The binder covers a mostly helical face of the archaeal UPF0175 protein APE_0276a, where a tryptophan and several leucines lie among acidic and basic side chains. It is an antibody Fv, numbered sequentially along each chain. The structures are modeled and the outcomes computed, so every effect on binding is a prediction, not a measurement.

Target sequence: MAGIGSRRIVIEVPEGLRVPPGELEKRLRIELALRLYEKGIASLGQARKIAGLSKWDFLELLAREGIPLHYSEEELKEDLEVAKKLAEK

Starting design: VH: EVKLVESGGGLVKPGGSLKLSCAASGFKFKTYRMSWIRQTPEKRLEWVATIGPEEFLKYYPDSVKGRFTISKDNARNTLYLQMSSLRSGDTALYYCTRFPSIFTNESVWGQGTTVTVSS VL: DVLMTQTPLSLPVSLGDQASISCRSSQSLPKYNGEYYLEWYLQKPGQSPKLLIYKASNRASGVPDRFSGSGSGTDFTLKISRVEAEDLGVYYCFQYSDSSLTFGSGTKLEIK

Predicted structure:
Amino acid sequence: MAGIGSRRIVIEVPEGLRVPPGELEKRLRIELALRLYEKGIASLGQARKIAGLSKWDFLELLAREGIPLHYSEEELKEDLEVAKKLAEK
Amino acid sequence: EVKLVESGGGLVKPGGSLKLSCAASGFKFKTYRMSWIRQTPEKRLEWVATIGPEEFLKYYPDSVKGRFTISKDNARNTLYLQMSSLRSGDTALYYCTRFPSIFTNESVWGQGTTVTVSS
Amino acid sequence: DVLMTQTPLSLPVSLGDQASISCRSSQSLPKYNGEYYLEWYLQKPGQSPKLLIYKASNRASGVPDRFSGSGSGTDFTLKISRVEAEDLGVYYCFQYSDSSLTFGSGTKLEIK
Repeated sequence: MAGIGSRRIVIEVPEGLRVPPGELEKRLRIELALRLYEKGIASLGQARKIAGLSKWDFLELLAREGIPLHYSEEELKEDLEVAKKLAEK
Repeated sequence: EVKLVESGGGLVKPGGSLKLSCAASGFKFKTYRMSWIRQTPEKRLEWVATIGPEEFLKYYPDSVKGRFTISKDNARNTLYLQMSSLRSGDTALYYCTRFPSIFTNESVWGQGTTVTVSS
Repeated sequence: DVLMTQTPLSLPVSLGDQASISCRSSQSLPKYNGEYYLEWYLQKPGQSPKLLIYKASNRASGVPDRFSGSGSGTDFTLKISRVEAEDLGVYYCFQYSDSSLTFGSGTKLEIK
């Protein structure tokens, strides 16, 4: 019962990609996470999990790449509910 | 050369306010998280505040929450700490810091600026 | 909050001795890409803390190979194989996570 809510995908890549040896998987995780987040396909939490980064490291990565921090519909809804409860106190 | 220089410390009465500044140079300031760490007279190191690359991303321990505000001016490469409702327990040497992250294995600390809260 | 307990608080040594400093967290530290975000710092009198070890076991630039870090989960260790005069001072462990940054209480390495 490993990995609740995750899938494994195997992708064959051609030899000769221009990345240092041993860096391919890390590079692909980073690029995939960035693109999925930028396109709104992945939430912040999902994207940083794909990248294997802490929240802070992923936020620095987004800032370096010029990708604006944004919310999914679910993240925005949760933030709004928390804010409403604090304001009703 | 990556450099952090704190200023604005001083002697303050309990209940008073003080604003610390940290001038940063030698790196792309706006893309890094930045923190304030303080060292008490007993030499304990305590986290005070962290601000993310985005200026609205601010985090505090409970001990200062509601009393201290971290901020930064990315155009001026300057980090701030606004302190209010100061107590004797806030007496410390305050450091501006940039810890290791995805883009650096360096830990950069300034020389610190002293805040003394005394009647 | 994650508490970091350092032992010993004071470690008297003779120059050339081996030294070992322990840091224990109140809960398992998180891992990111198989690495713990745990650091070791040395603070000499009148100076700011200087990074010795990052990600539990990697020496920072310019740190001699007599320093080594190890550990996992809740238990982490800094070892100095042959203590030199320049190694004297206060050592701190430090963890950071998504929600908190916590230092150990410090270990003073001093001459017997």

At the start, the heavy chain lies along the target's helix from W56 to R64 and reaches L69, while the light chain meets R48 and the stretch from L53 to D57. Each step is compared with the parent sequence, the best design up to that point.

The first step edits heavy-chain F to D at position 56 and I to P at position 102. The phenylalanine rests on target L69; the isoleucine packs against target L53 and D57, with a backbone hydrogen bond to D57. The pair is predicted to weaken binding, and no reliable complex emerges. Proline lacks a backbone NH and aspartate is a poor partner for leucine, so either could be responsible.

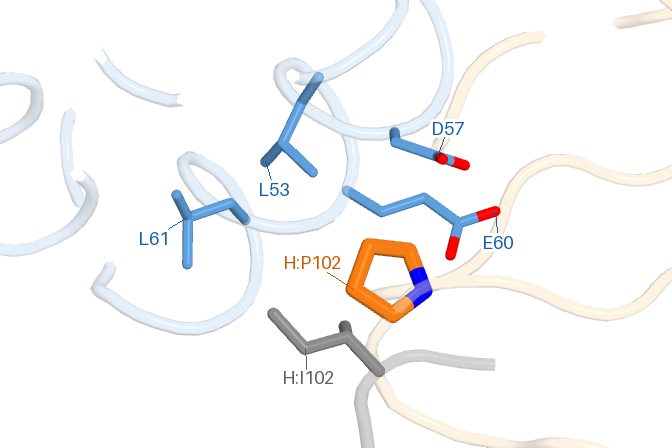
Heavy-chain I to P at position 102 near target L53, D57, E60 and L61, with the old side chain gray, the new one orange and target residues blue. Throughout, dashed lines are the polar contacts of just the one model drawn; only those that persist from model to model count as bonds in the text.

Next come heavy-chain I to L at position 51, which grazes target W56, and F to L at position 103, which lies against target E60, L61 and R64. Predicted binding is essentially unchanged. Heavy-chain L51 makes no lasting contact, while L103 keeps all three partners, suggesting that an aromatic ring is unnecessary there.

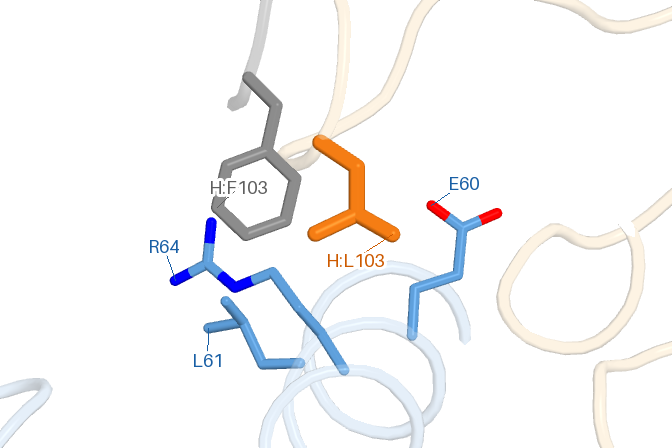
Heavy-chain F to L at position 103, with target E60, L61 and R64.

Heavy-chain F to A at position 56 and F to S at position 103 remove the rings that touch target L69 and target E60, L61 and R64, respectively. Binding is predicted to stay about level. The alanine loses contact, but the serine hydrogen-bonds to target E60, perhaps offsetting the lost packing.

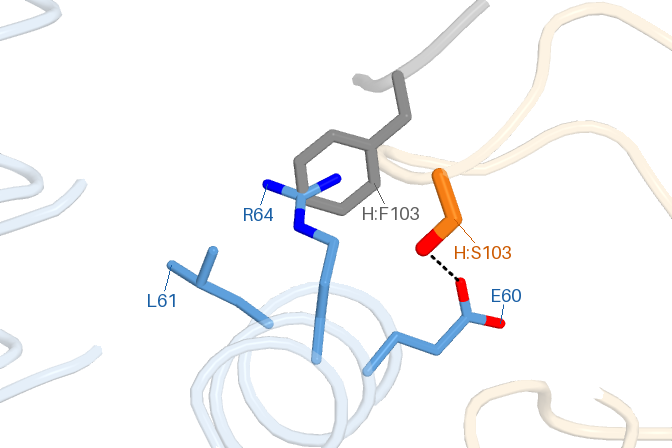
Heavy-chain F to S at position 103, with target E60, L61 and R64.

Heavy-chain R to S at position 33 replaces an arginine that packs on target W56, forms salt bridges with D57 and E60, and bonds to E60 through its backbone. The prediction hardly moves. Serine keeps only the backbone bond, while the light chain gains contacts with target G52, S54 and W56. The salt bridges appear dispensable.

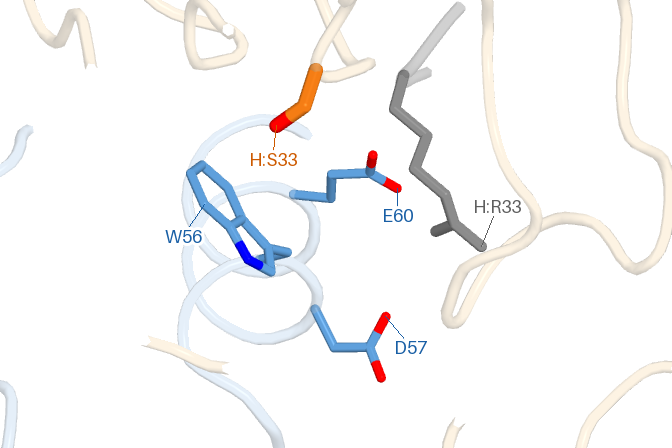
Heavy-chain R to S at position 33, with target W56, D57 and E60.

The following step combines heavy-chain Y to M at position 59 with light-chain N to Q at position 33. The tyrosine hydrogen-bonds to target K55 and packs on W56; the asparagine only brushes target A51 and G52. Together they are predicted to strengthen binding, and both enter the parent sequence. Methionine keeps the W56 packing, while glutamine settles against target K26, G52 and L53, with a backbone-to-backbone bond to G52. Its longer reach may explain the gain, though neither edit is tested alone.

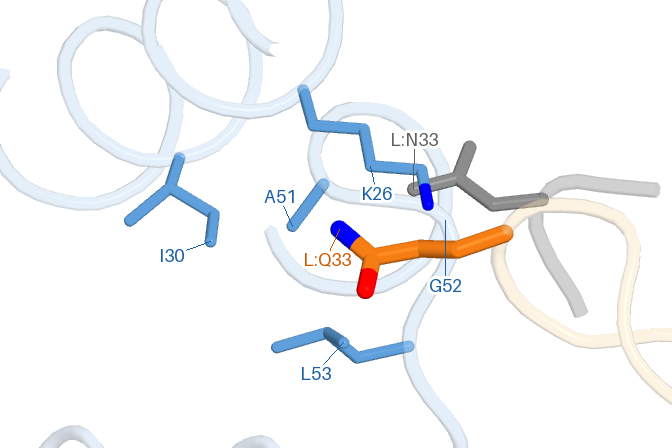
Light-chain N to Q at position 33, with target K26, I30, A51, G52 and L53.

Heavy-chain R to H at position 33 revisits the arginine that touches target W56, D57 and E60. This single edit is predicted to strengthen binding and is carried forward. Histidine gives up the salt bridges but keeps the W56 packing and backbone bond, and adds a hydrogen bond to E60. A compact polar ring probably offers contacts that serine lacks without the cost of confining a flexible, charged arginine.

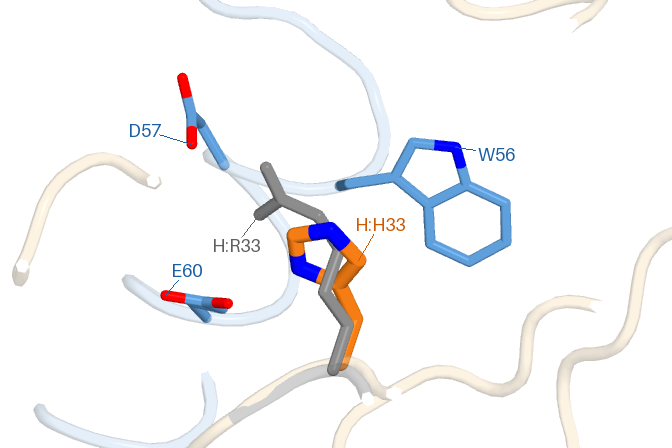
Heavy-chain R to H at position 33, with target W56, D57 and E60.

Heavy-chain T to W at position 31 accompanies light-chain S to G at position 97. The threonine now only skims target E60, A63 and R64, and the serine skims W56. No clear change in binding is predicted. Tryptophan packs on target R64 and the glycine backbone bonds to W56; why these additions bring no benefit is unclear.

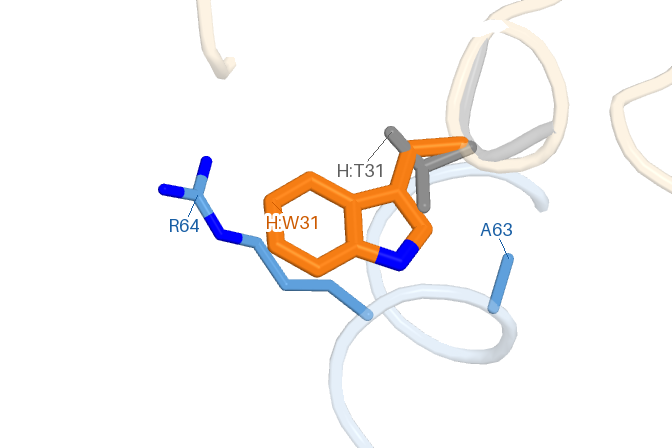
Heavy-chain T to W at position 31 near target A63 and R64, with the old binder laid onto the new pose.

Heavy-chain I to L at position 51, at the fringe of target W56, returns alongside I to D at position 102, which packs on target L53 and D57. This is predicted to weaken binding sharply. The pose shifts, and the aspartate keeps the backbone bond to D57 but loses L53 and places two negative charges together. Since the leucine edit was tolerated earlier, that repulsion is the likelier cause.

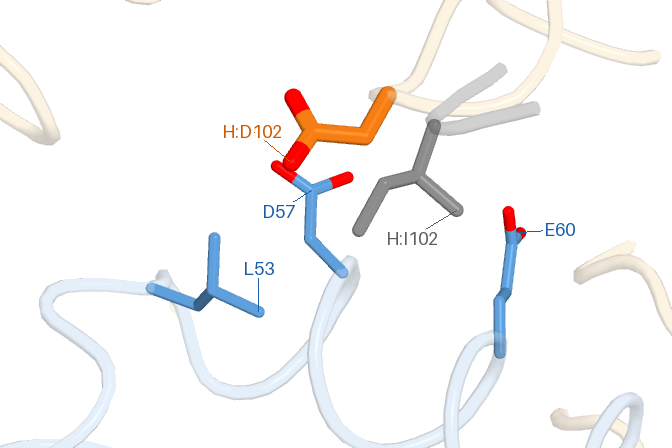
Heavy-chain I to D at position 102, with target L53, D57 and E60.

One step joins heavy-chain Y to H at position 32 with light-chain Q to D at position 33 and D to S at position 98. The tyrosine touches target E60 and hydrogen-bonds to R64; the glutamine meets target K26, G52 and L53. The aspartate forms a salt bridge with target R48, packs on S54 and K55, and bonds to the K55 backbone. The combination is predicted to weaken binding greatly. Light-chain D33 gains a salt bridge to target K26 but leaves L53, the R48 salt bridge becomes a hydrogen bond, and the R64 bond disappears. Any of these losses could matter.

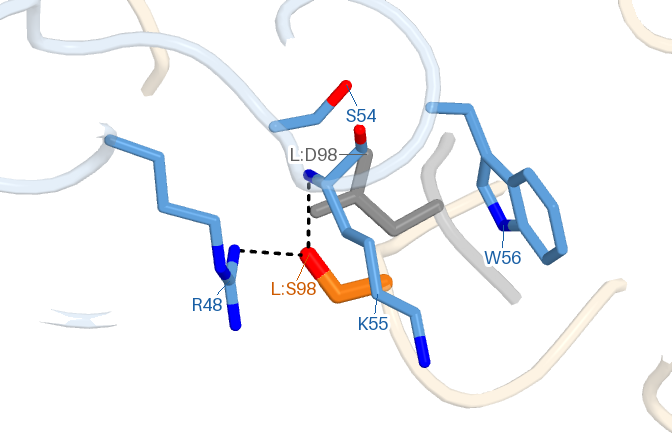
Light-chain D to S at position 98, with target R48, S54, K55 and W56.

Heavy-chain F to V at position 103 comes with light-chain Y to V at position 37 and D to R at position 98. The old residues respectively cover target E60, L61 and R64, hydrogen-bond to D57, and pair with R48. Binding is predicted to weaken severely, with no dependable pose. Arginine would face the positive target R48 and K55, and valine cannot replace tyrosine's hydrogen bond; both are plausible causes.

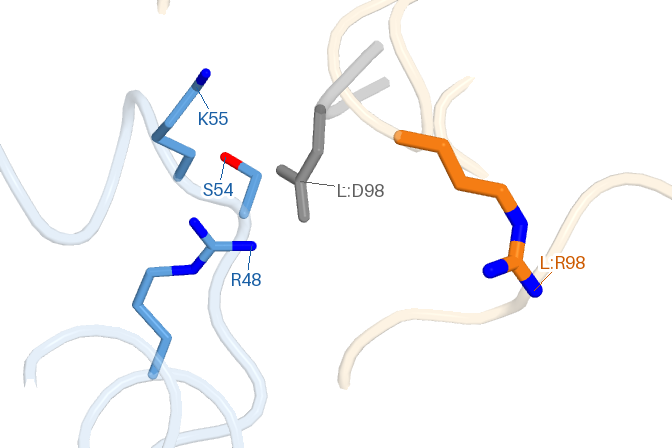
Light-chain D to R at position 98 near target R48, S54 and K55, with the variant laid onto the earlier design's pose.

The heavy chain next takes T to Y at position 31, which lightly touches target E60, A63 and R64, and E to D at position 54, which has no steady partner. These edits are predicted to strengthen binding and join the parent sequence. Tyrosine packs on target A63 and R64, and aspartate on L69. Closer packing at this end probably helps, but tryptophan's earlier result suggests that a ring at position 31 is no guarantee.

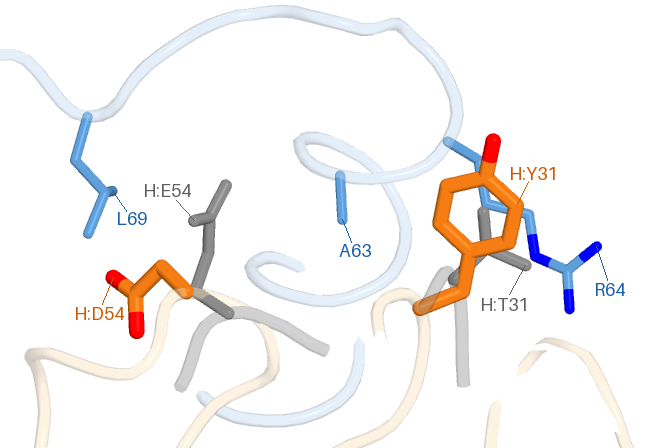
Heavy-chain T to Y at position 31 and E to D at position 54, with target A63, R64 and L69.

Heavy-chain T to I at position 50, against target W56, is paired with light-chain D to Y at position 98, the partner of target R48, S54 and K55. The step is predicted to weaken binding substantially. Isoleucine still touches W56, but tyrosine packs on target A83 instead, and heavy-chain I102 loses its L53 packing and D57 bond. Losing the acidic anchor may unsettle the neighboring contacts.

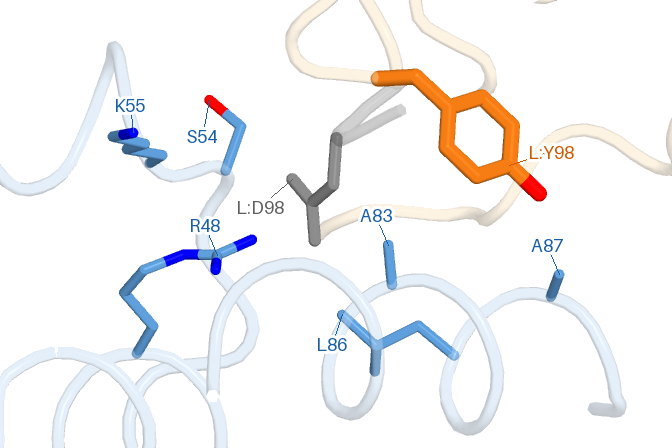
Light-chain D to Y at position 98, with target R48, S54, K55, A83, L86 and A87.

Heavy-chain S to D at position 101 and F to W at position 103 arrive with light-chain S to G at position 99. The heavy-chain serine hydrogen-bonds to target E60, the phenylalanine covers E60, L61 and R64, and the light-chain serine has no stable contact. The edits are predicted to weaken binding heavily, leaving no trustworthy pose. Aspartate may repel target E60, and tryptophan may be too bulky.

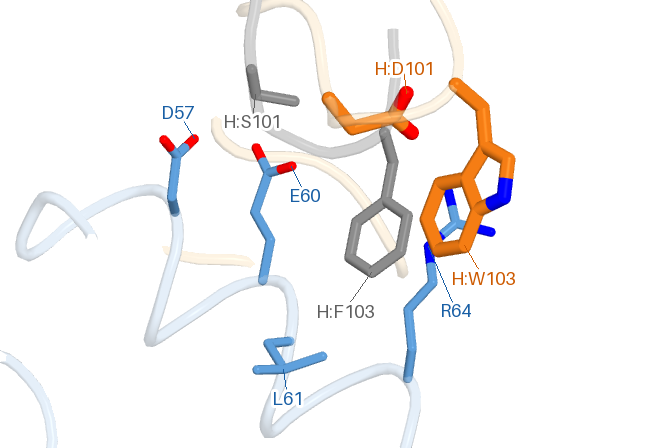
Heavy-chain F to W at position 103 and S to D at position 101 near target D57, E60, L61 and R64, with the variant laid onto the earlier design's pose.

Heavy-chain F to R at position 103 alters only the residue lying on target E60, L61 and R64. It is predicted to weaken binding drastically, and the complex cannot be placed with confidence. Since leucine and serine were tolerated, the likely problem is a long, positive side chain beside target L61 and R64, despite the nearby E60.

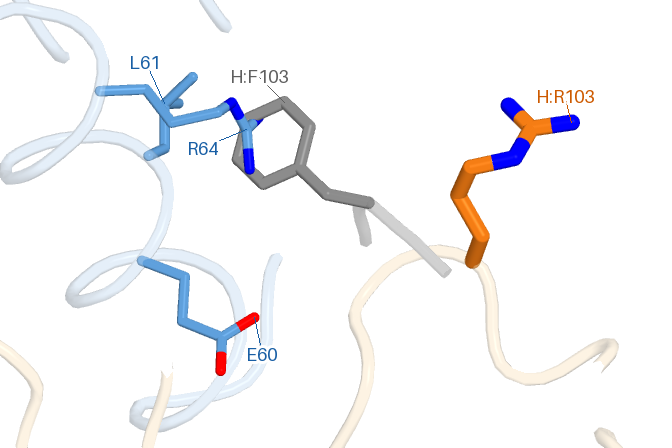
Heavy-chain F to R at position 103, with target E60, L61 and R64.

Heavy-chain M to Y at position 59 and F to L at position 103 are combined with light-chain Y to K at position 96. The methionine packs on target W56, the phenylalanine on E60, L61 and R64, and the light-chain tyrosine has no regular contact. This set is predicted to strengthen binding and becomes the parent sequence. The pose shifts: the restored heavy-chain Y59 only grazes target K55 and L59, but light-chain K96 and L101 now pack on W56. Heavy-chain L103 keeps target E60 and R64, while I102 takes over L61. The gain may lie in this repacking as a whole.

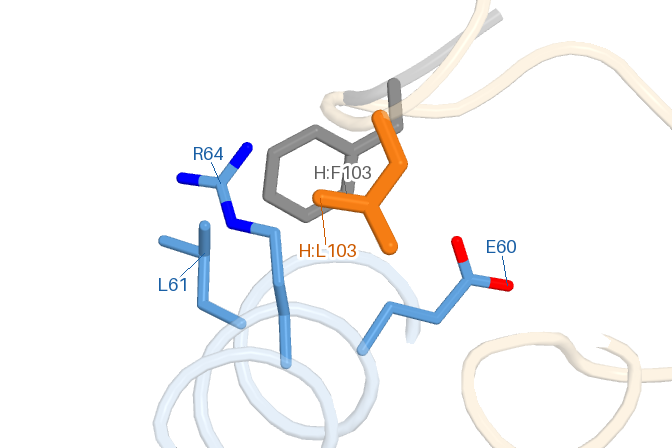
Heavy-chain F to L at position 103, with target E60, L61 and R64.

Heavy-chain Y to D at position 31 and Y to G at position 59 go with light-chain Q to R at position 33. The tyrosines respectively pack on target A63 and R64 and brush K55 and L59; the glutamine touches target K26 and L53 and bonds to the A51 backbone. Binding is predicted to weaken markedly, and the pose moves. Aspartate and glycine scarcely reach the target, while arginine packs on target K26, G52 and L53. Lost packing, including light-chain K96 on target W56, is a plausible cause.

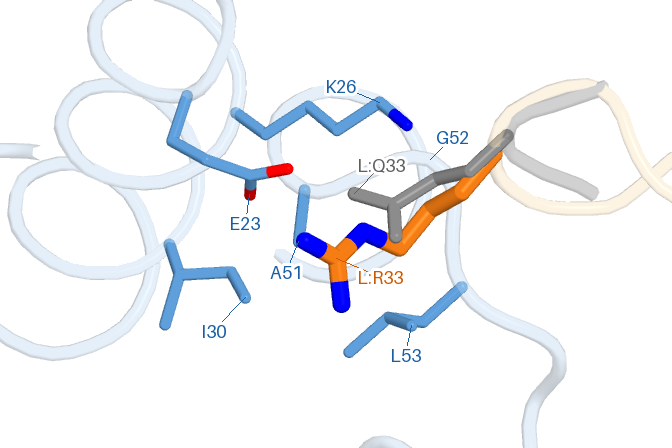
Light-chain Q to R at position 33, with target E23, K26, I30, A51, G52 and L53.

The best design carries heavy-chain Y31, H33, D54 and L103 with light-chain Q33 and K96. It has a confidently modeled interface and is predicted to bind far more strongly than the start.

Final design: VH: EVKLVESGGGLVKPGGSLKLSCAASGFKFKYYHMSWIRQTPEKRLEWVATIGPDEFLKYYPDSVKGRFTISKDNARNTLYLQMSSLRSGDTALYYCTRFPSILTNESVWGQGTTVTVSS VL: DVLMTQTPLSLPVSLGDQASISCRSSQSLPKYQGEYYLEWYLQKPGQSPKLLIYKASNRASGVPDRFSGSGSGTDFTLKISRVEAEDLGVYYCFQKSDSSLTFGSGTKLEIK

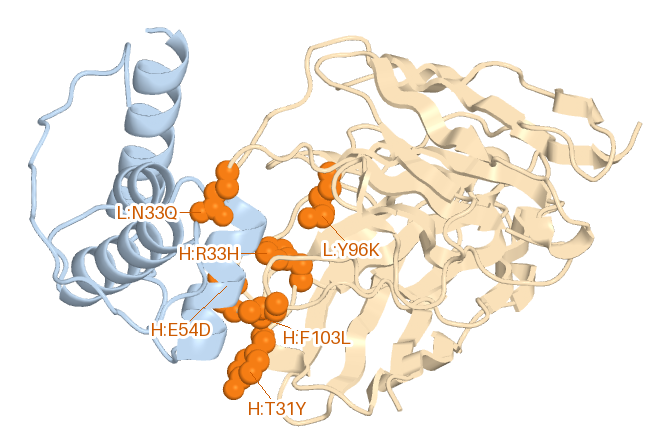
The whole final complex, with the target pale blue, the binder pale orange and side chains that differ from the start as orange spheres.

The predictions favor close packing around target W56 and neutral hydrogen-bond partners for D57 and E60. Heavy-chain H33, the best-isolated improvement, serves both purposes, supported by heavy-chain T50 and light-chain K96 and L101 at W56, heavy-chain S101 at E60, and light-chain Y37 at D57. They favor hydrophobic heavy-chain I102 against target L53 and L61, and an uncharged residue such as leucine at heavy-chain 103. At the edges, they favor heavy-chain Y31 over target A63 and R64, light-chain Q33 beside K26 and L53, and acidic light-chain D98 facing R48.

The clearest thing to avoid is arginine at heavy-chain 103. Acids at heavy-chain 101 or 102, proline at 102, charges at light-chain 33 and replacements for light-chain D98 all accompany predicted losses, although each is tested only alongside other edits.